# Fitting a nanobody to a response regulatory domain

A surface that mixes oily side chains with charged ones poses a problem for any binder, which must cover the nonpolar groups without stranding the polar ones away from water. The site considered here has such a mixture, spread over loops, strands and helices. It belongs to a response regulatory domain-containing protein from an unclassified Chloroflexota organism, and the sequence may represent just one domain.

Target sequence: MALEIGIPVIDPYGSVFRLLRTLGLPFGMWRVDDAAEAANAPFAILGVYGKPDPAAIAAVARRVPTVLYSVMARPSYDDAIALGAIDVVSDGMAPTAARAVLLNALERS

The binder is a nanobody of 114 residues, with three variable loops (CDR1, CDR2 and CDR3) on a supporting framework.

Starting design: QVQLVESGGGLVQAEGSLRLSCLVSGDISRVYALGWYRQAPGKQREFVARIADYVSPAYADSVRGRFTISKDNSKKTLYLQMGSLQPEDTAVYYCRLSLEDEYWGQGTQVTVSS

Co-folded model of the target and the binder:
């Protein structure tokens, strides 16, 4: 029973995983409930809603390189880095730009 | 159709060991991870361990060093070797198969007496 390589998605609000599927990424993704489950992955995607909670982001980022997927807000790259992430995608971003961010995260890992 | 059947639970004394098994059957494709979760009465379900290919297994902090996750690809079976069991490990243990959707087994009860 061989497993495929995929990227863990921490989606506490239930909407980010669906949005990510619309991007046509060349890698698989699976939802995880706990940041500890994402440990040792190449990177993880953390869904954030509105104003980011730095403590919640740090809890994930200390375990795995983390890209934020932001809903209802558009933090800059510099904001995401300050929060402990390695990059950020926003729900209003053009699909090609969102794909580029996520592919870059995979390449850097 | 995917089915997950856990086994190996039971009653054990503190400091004892158990090995849980999860038989995976059905048409499985594009599976990214297999894992174990547990739920104690009155508590939220919590992560225990996850196995994936090409990366090291992940463990909850509370079980690291005591539990070992593994799989046998030919038998389509996921394992959880639990050692140094404590009463706080008492829970229903569920295996989980992760793909676009998620699949759960029925659970197996582990009870650790003091």

Every structure and outcome below is computed, and no binding has been measured. Residues are numbered sequentially along each chain, without an antibody numbering scheme. Each round edits the current lead, the best design so far, and is compared with it.

## The target's N-terminal segment and acidic patch

Round 1 combines V31T in CDR1 with Y54G in CDR2, and predicted affinity is essentially unchanged. The valine lies against target L3 and shares a backbone hydrogen bond with target E4, whereas threonine only grazes that segment. Glycine gives up the tyrosine's contact with target I5. Binder R50 meanwhile gains contact with target W30, which may offset the losses. Neither edit is kept.

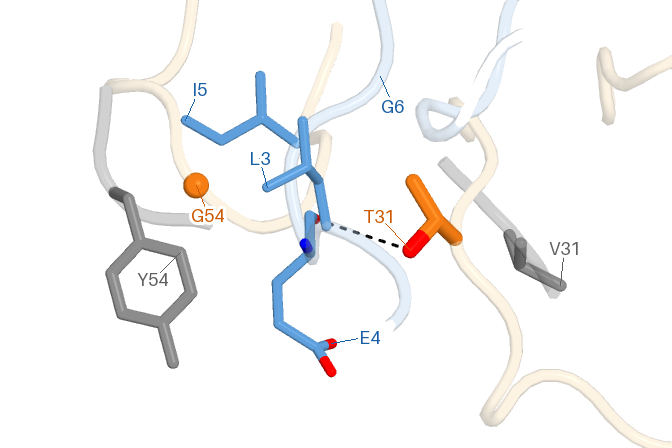
V31T and Y54G near target L3, E4, I5 and G6, with old side chains in gray, new ones in orange and target residues in blue. Only one of the repeated predictions is pictured each time, with dashes for its possible hydrogen bonds; the discussion ignores those that don't recur across predictions.

Round 2 tries Y54L alone, which scores level with the current lead. Leucine rests on target I5 just as tyrosine does, suggesting that this nonpolar contact needs neither a ring nor a hydroxyl. The starting design remains the lead.

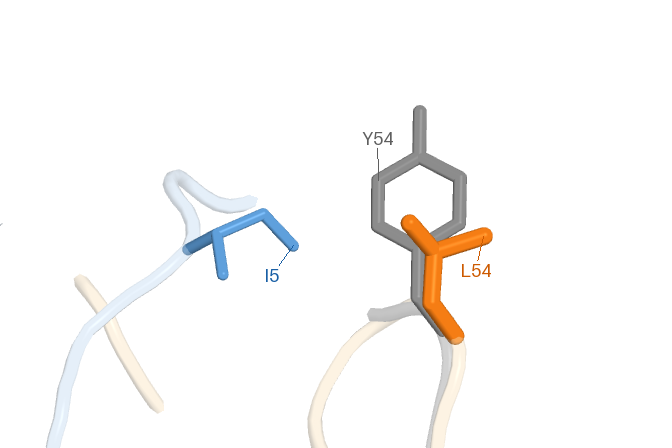
Y54L beside target I5.

Round 3 makes two CDR3 edits, R96Y and E102D, and the variant scores far below the current lead. The arginine forms a salt bridge with target E37 and a hydrogen bond to the backbone of target R31, while the glutamate sits near the like charge of target D33. The variant cannot be placed on the target with confidence, so its contacts are unknown. Removing a positive charge from an acidic patch while retaining a negative one is a plausible cause, though the edits are not tested separately.

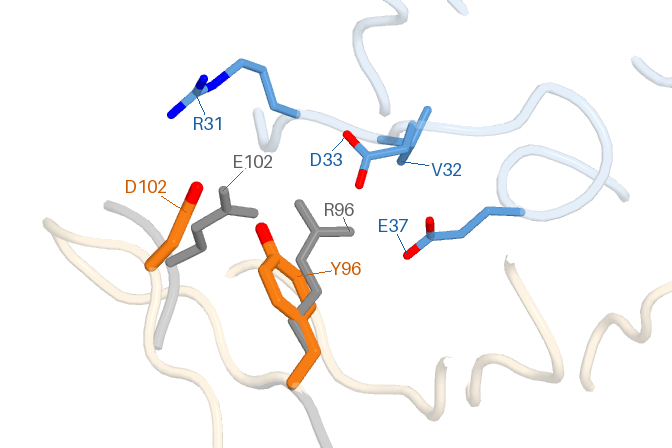
R96Y and E102D laid onto the earlier design's pose, with target R31, V32, D33 and E37.

In round 4, I28L in CDR1 leaves predicted affinity about where it was. Both isomers touch target M1. The backbone of binder R30 gains a hydrogen bond to target E4, while binder N73 loses one to the target M1 backbone, an apparently even trade. Isoleucine stays.

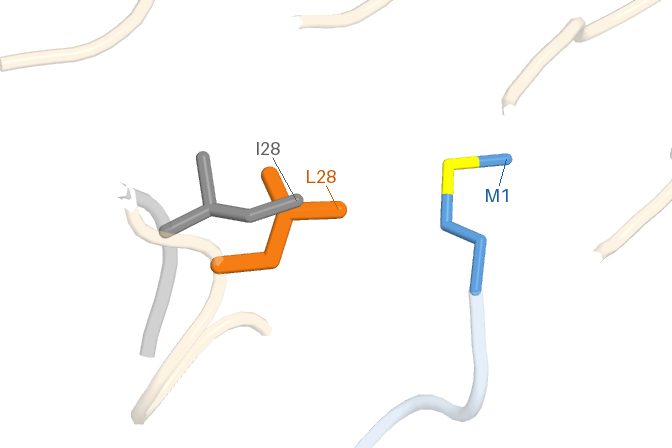
I28L next to target M1.

Round 5 pairs I28A with L34S, both in CDR1, and predicted affinity decreases. The original side chains cover target M1, with the leucine also reaching target L3, but neither smaller replacement holds a steady contact. Binder V31 also loses its backbone bond to target E4. The pair probably removes nonpolar support for the target's N-terminus, and serine may weaken the nanobody's own core, toward which position 34 usually points.

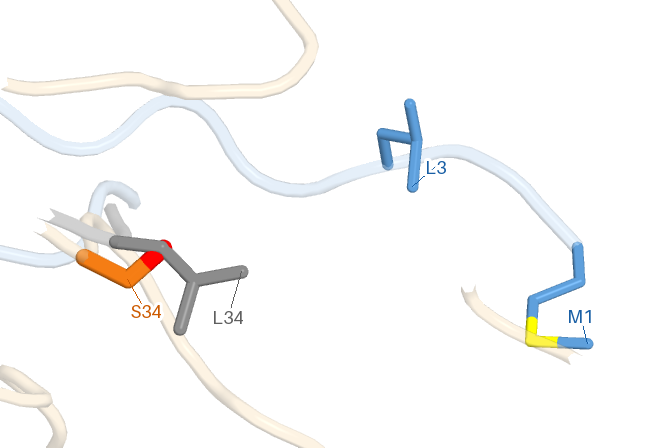
L34S near target M1 and L3.

## Around the target's W30 strand and its neighboring loops

Round 6 introduces L99S in CDR3, which scores above the current lead. Leucine and serine alike barely reach target M29 and W30. Elsewhere, the backbone of binder R30 bonds to target E4 and binder R50 meets target W30, but each contact has already appeared without an overall gain. The contacts therefore do not explain the result well. L99S is carried forward.

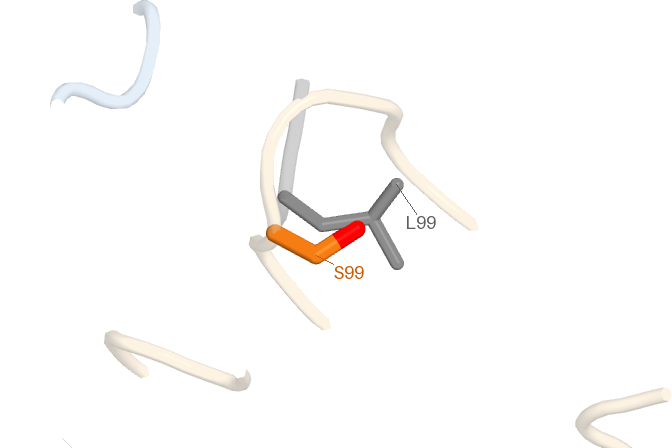
L99S, with no target residue close enough to be drawn.

With L34Y in CDR1 and S98T in CDR3, round 7 brings a large decrease in predicted affinity. Tyrosine still touches target M1 and L3, and threonine still touches target W30. However, binder V24 and I28 lose target M1, and binder R30 exchanges its backbone bond to target E4 for a salt bridge. Both replacements are bulkier, so crowding is a reasonable inference, but either could be responsible.

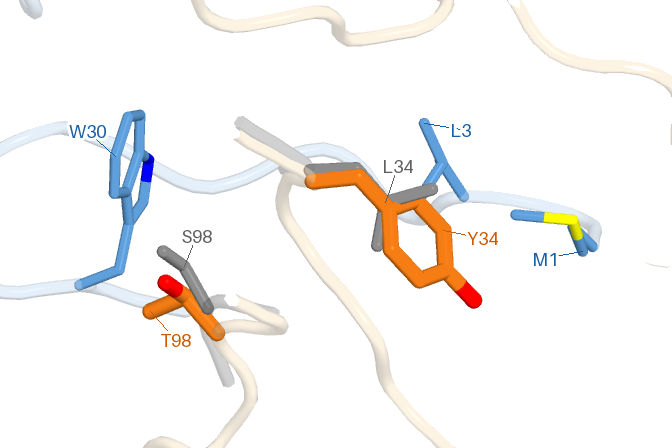
L34Y and S98T with target M1, L3 and W30.

Round 8 tests A58T in CDR2, and the design scores below the current lead. Alanine fits against target E37, whereas threonine only brushes target A36, A39 and N40. Contacts rearrange farther away too: binder D53 gains target I5 but loses its hydrogen bond to the target L3 backbone, and binder I28 leaves target M1. The branched side chain may be too large to let CDR2 sit as before.

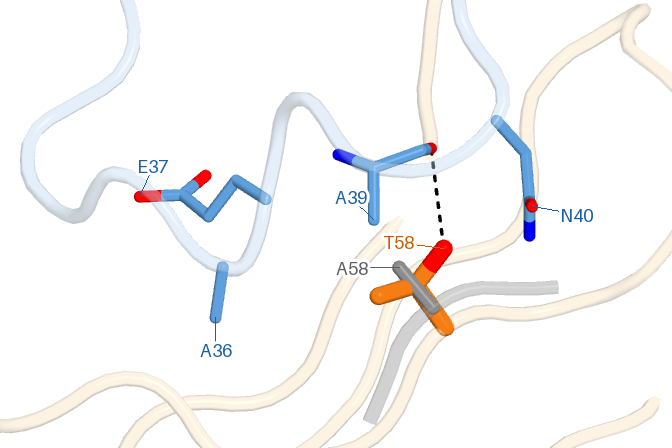
A58T among target A36, E37, A39 and N40.

Round 9 combines V31T with Y54L, and predicted affinity increases. Threonine preserves the valine's contact with target L3 and its backbone bond to target E4, while leucine preserves the contact with target I5. These unchanged contacts offer no explanation. Both edits appeared in neutral rounds before L99S was present, so the gain may depend on their combination or on that background. Both join the lead.

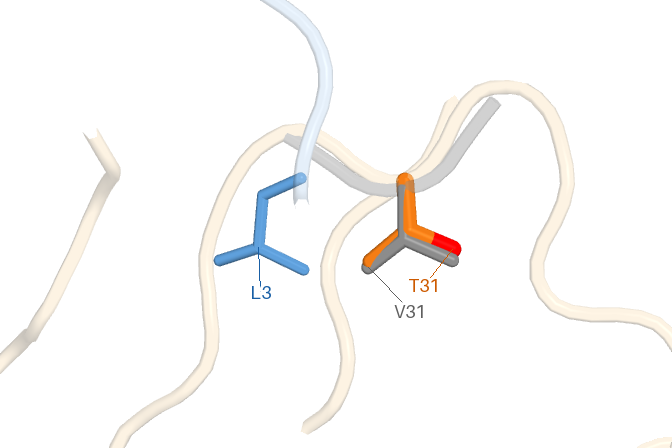
V31T beside target L3.

In round 10, the CDR3 edit E102V scores above the current lead. The glutamate has no steady partner in that lead, whereas valine lies against target R31, and the whole pose shifts. Binder T31 now makes a side-chain hydrogen bond with target E4 and touches target G28, and binder Y37 reaches target D33. In exchange, binder V24 and I28 release target M1, and binder R30 loses its backbone bond to target E4.

Valine may suit the hydrocarbon stem of the target's arginine, and removing a negative charge may ease the approach to the acidic patch. E102V is carried forward.

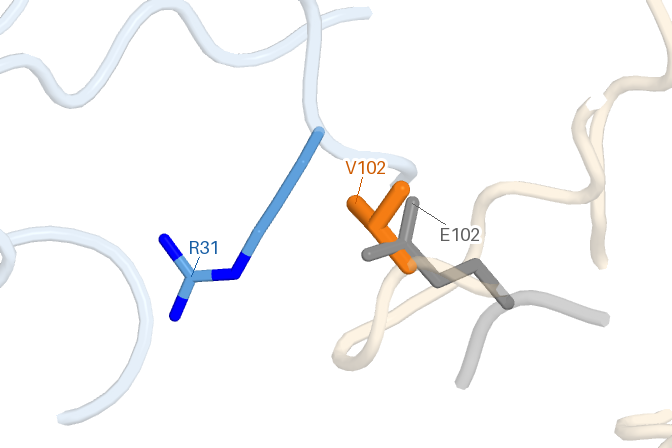
E102V next to target R31.

Round 11 makes the edit S99F, with no appreciable change in predicted affinity. In the shifted pose, serine shares a backbone-to-backbone hydrogen bond with target R31, and phenylalanine does the same. The ring adds no steady contact, so the main chain appears to do the work here. Serine is retained.

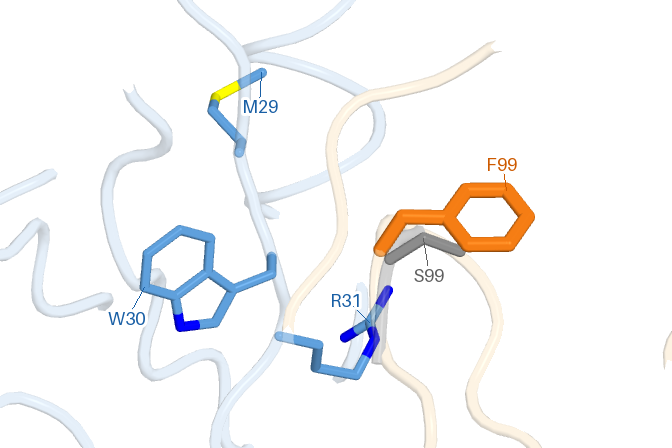
S99F alongside target M29, W30 and R31.

Round 12 puts A33M into CDR1 and scores far below the current lead. Alanine sits against target W30, and methionine extends beyond it to target V32 and E37. At the same time, binder R50 no longer packs against target E37, and binder Y37 loses target D33. The longer side chain probably intrudes on space its neighbors need, a reminder that touching more residues need not mean fitting better.

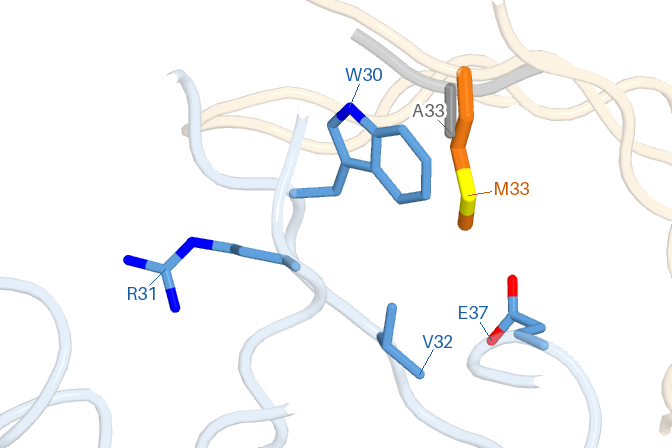
A33M with target W30, R31, V32 and E37.

## Along the target's E4, E37 and N40

In round 13, R30S in CDR1 scores about the same as the current lead. Arginine forms a salt bridge with target E4, while serine has no steady contact, and binder V55 picks up target I5. The bridge seems dispensable, perhaps because water competes well for charges at the rim of an interface. The lead is unchanged.

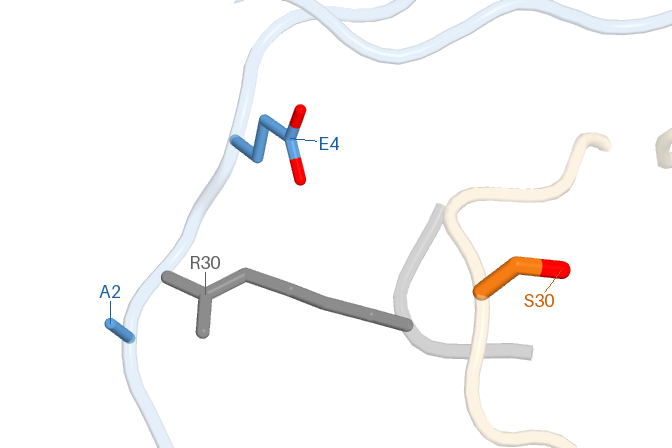
R30S near target A2 and E4.

Round 14 tries R50S in CDR2, and predicted affinity decreases. Arginine lies against target W30 and E37 and donates hydrogen bonds to the backbone of target E37 and A39. Of these, serine keeps only the bond to E37. A new backbone bond from binder S56 to target N40 apparently does not make up the difference.

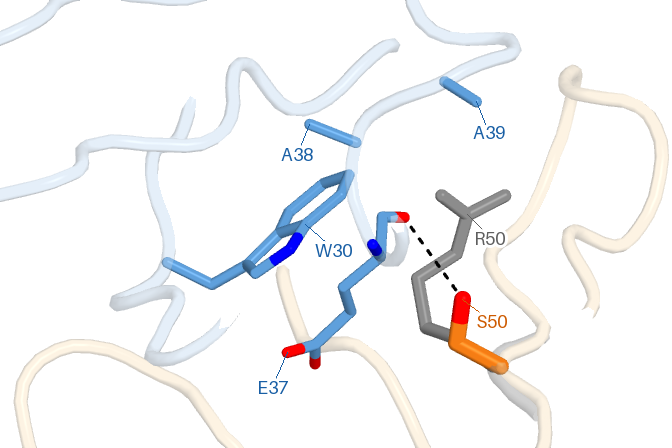
R50S facing target W30, E37, A38 and A39.

Round 15 edits the same position with R50N, and predicted affinity holds steady. Like serine, asparagine lacks the arginine's contacts with target W30 and A39, and binder S56 again bonds to target N40. Unlike serine, it both packs against target E37 and bonds to its backbone. Binder R96 also replaces binder Y37 in packing against target D33. The comparison suggests that polar reach and enough bulk matter more here than positive charge. Arginine remains in the lead.

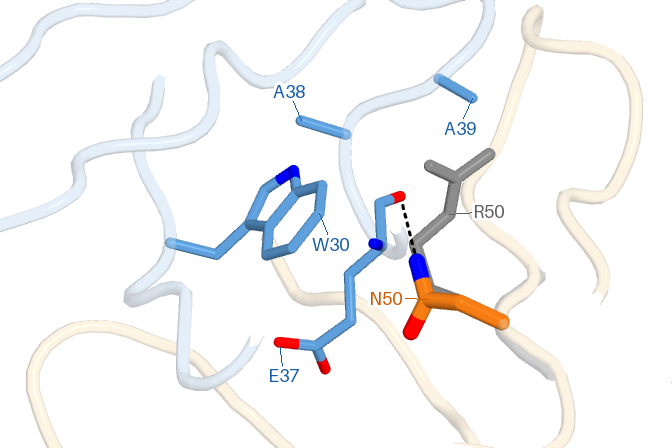
R50N facing target W30, E37, A38 and A39.

D53Y in CDR2, the edit in round 16, scores below the current lead. Aspartate touches target L3, and tyrosine spreads across both target L3 and E4. Binder T31 then loses its hydrogen bond to target E4 and its contact with target G28, while binder L54 loses target L3. The ring appears to displace more useful contacts than it supplies.

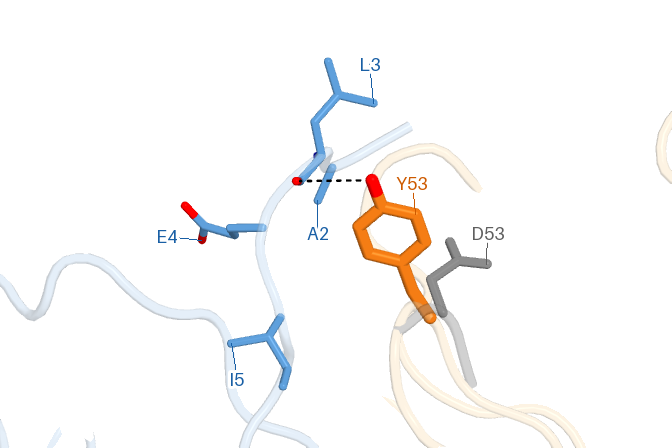
D53Y beside target A2, L3, E4 and I5.

Round 17 returns to CDR3 with S99G, and predicted affinity falls. Glycine loses the serine's backbone bond to target R31 and only skims the strand. Binder T31 loses target E4 and G28, while binder V24 and I28 regain target M1, resembling the arrangement before E102V. Since serine and phenylalanine both hold the backbone bond, glycine's flexibility is a plausible reason for its loss.

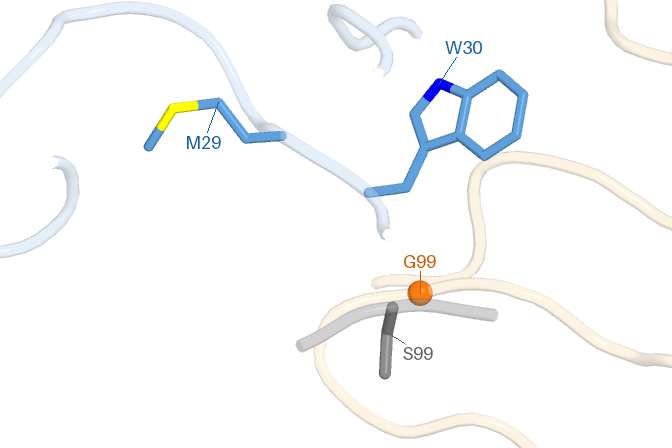
S99G near target M29 and W30.

Round 18 couples T31L with D53E, and the pair scores below the current lead. Leucine touches target M1 and L3 and bonds to target E4 through the backbone, but it cannot reproduce the threonine's side-chain hydrogen bond, and the contact with target G28 disappears. Glutamate extends the aspartate's reach from target L3 to I5. Binder L54 loses target E4, and binder V55 loses target A41. The missing hydroxyl or the added bulk could be the cause, and the two edits cannot be separated.

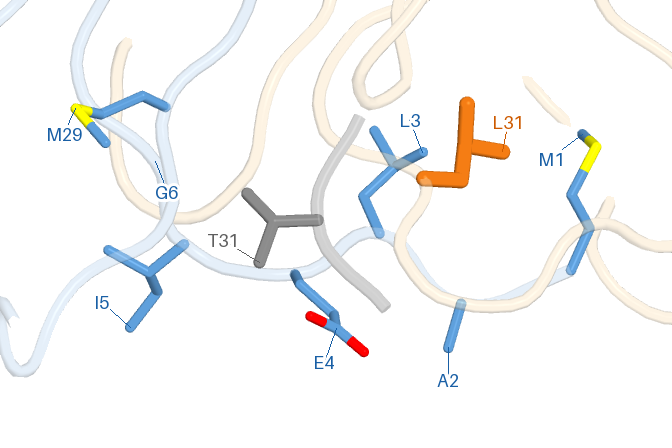
T31L against the target segment from M1 to G6, with target M29.

Round 19 places S56E in CDR2, leaving predicted affinity roughly the same. Serine and glutamate both touch target N40, and the added charge finds no partner, probably remaining exposed to water. The edit is not kept.

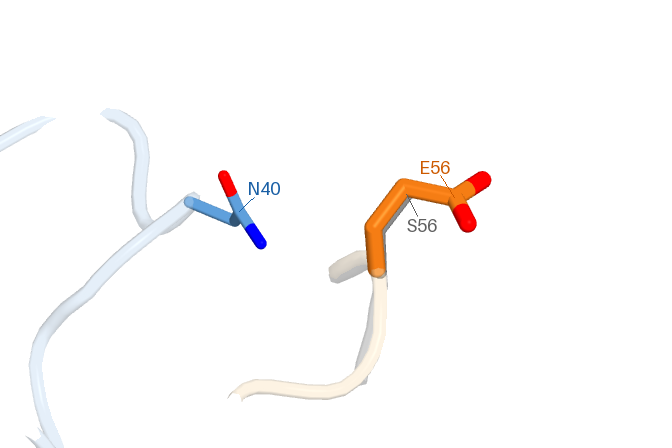
S56E next to target N40.

## The interface as a whole

The best design overall comes from round 10 and carries V31T, Y54L, L99S and E102V. It scores far above the starting design, and its interface is predicted with confidence.

Final design: QVQLVESGGGLVQAEGSLRLSCLVSGDISRTYALGWYRQAPGKQREFVARIADLVSPAYADSVRGRFTISKDNSKKTLYLQMGSLQPEDTAVYYCRLSSEDVYWGQGTQVTVSS

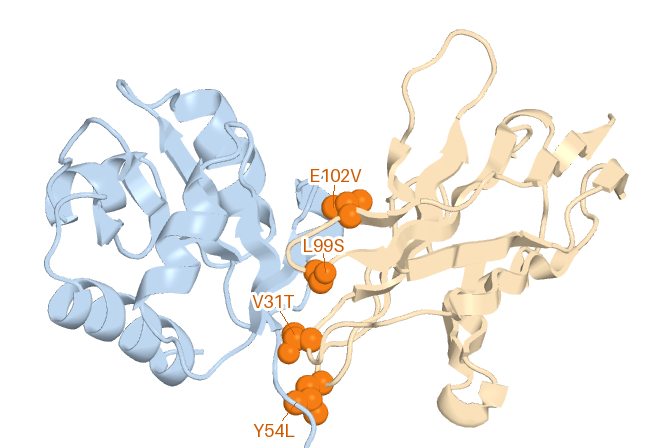
The whole final complex, with the target in pale blue, the binder in pale orange and the side chains that differ from the start as orange spheres.

At the target's acidic patch, the predictions favor keeping binder R96, which forms salt bridges with target D33 and E37, although it was only ever edited alongside another position. Binder Y37 and F47 line the same patch, and binder E100 pairs with target R21 farther along the site, but these three were not varied. Binder position 50 appears to need a polar side chain large enough both to pack against target E37 and to bond to its backbone, as arginine and asparagine do.

Along the strand bearing target W30 and R31, the predictions favor a close fit. That means alanine at binder position 33, serine retained at 98, a residue that holds the backbone bond at 99 (serine or phenylalanine), and nonpolar valine in place of glutamate at 102. At the target's N-terminal segment, they favor threonine at binder position 31 to bond with target E4, compact aspartate at 53 and leucine at 54. Binder positions 30 and 56 tolerate the replacements tried.

The predictions argue against extra bulk at binder positions 33, 53 and 58, serine at 50 and glycine at 99. Binder L34 is also best left alone, since both variants that change it score lower, though each carries a second edit. Overall, the modelled site favors side chains that fit without displacing their neighbors and that leave the surrounding hydrogen bonds and the salt bridges to the acidic patch intact.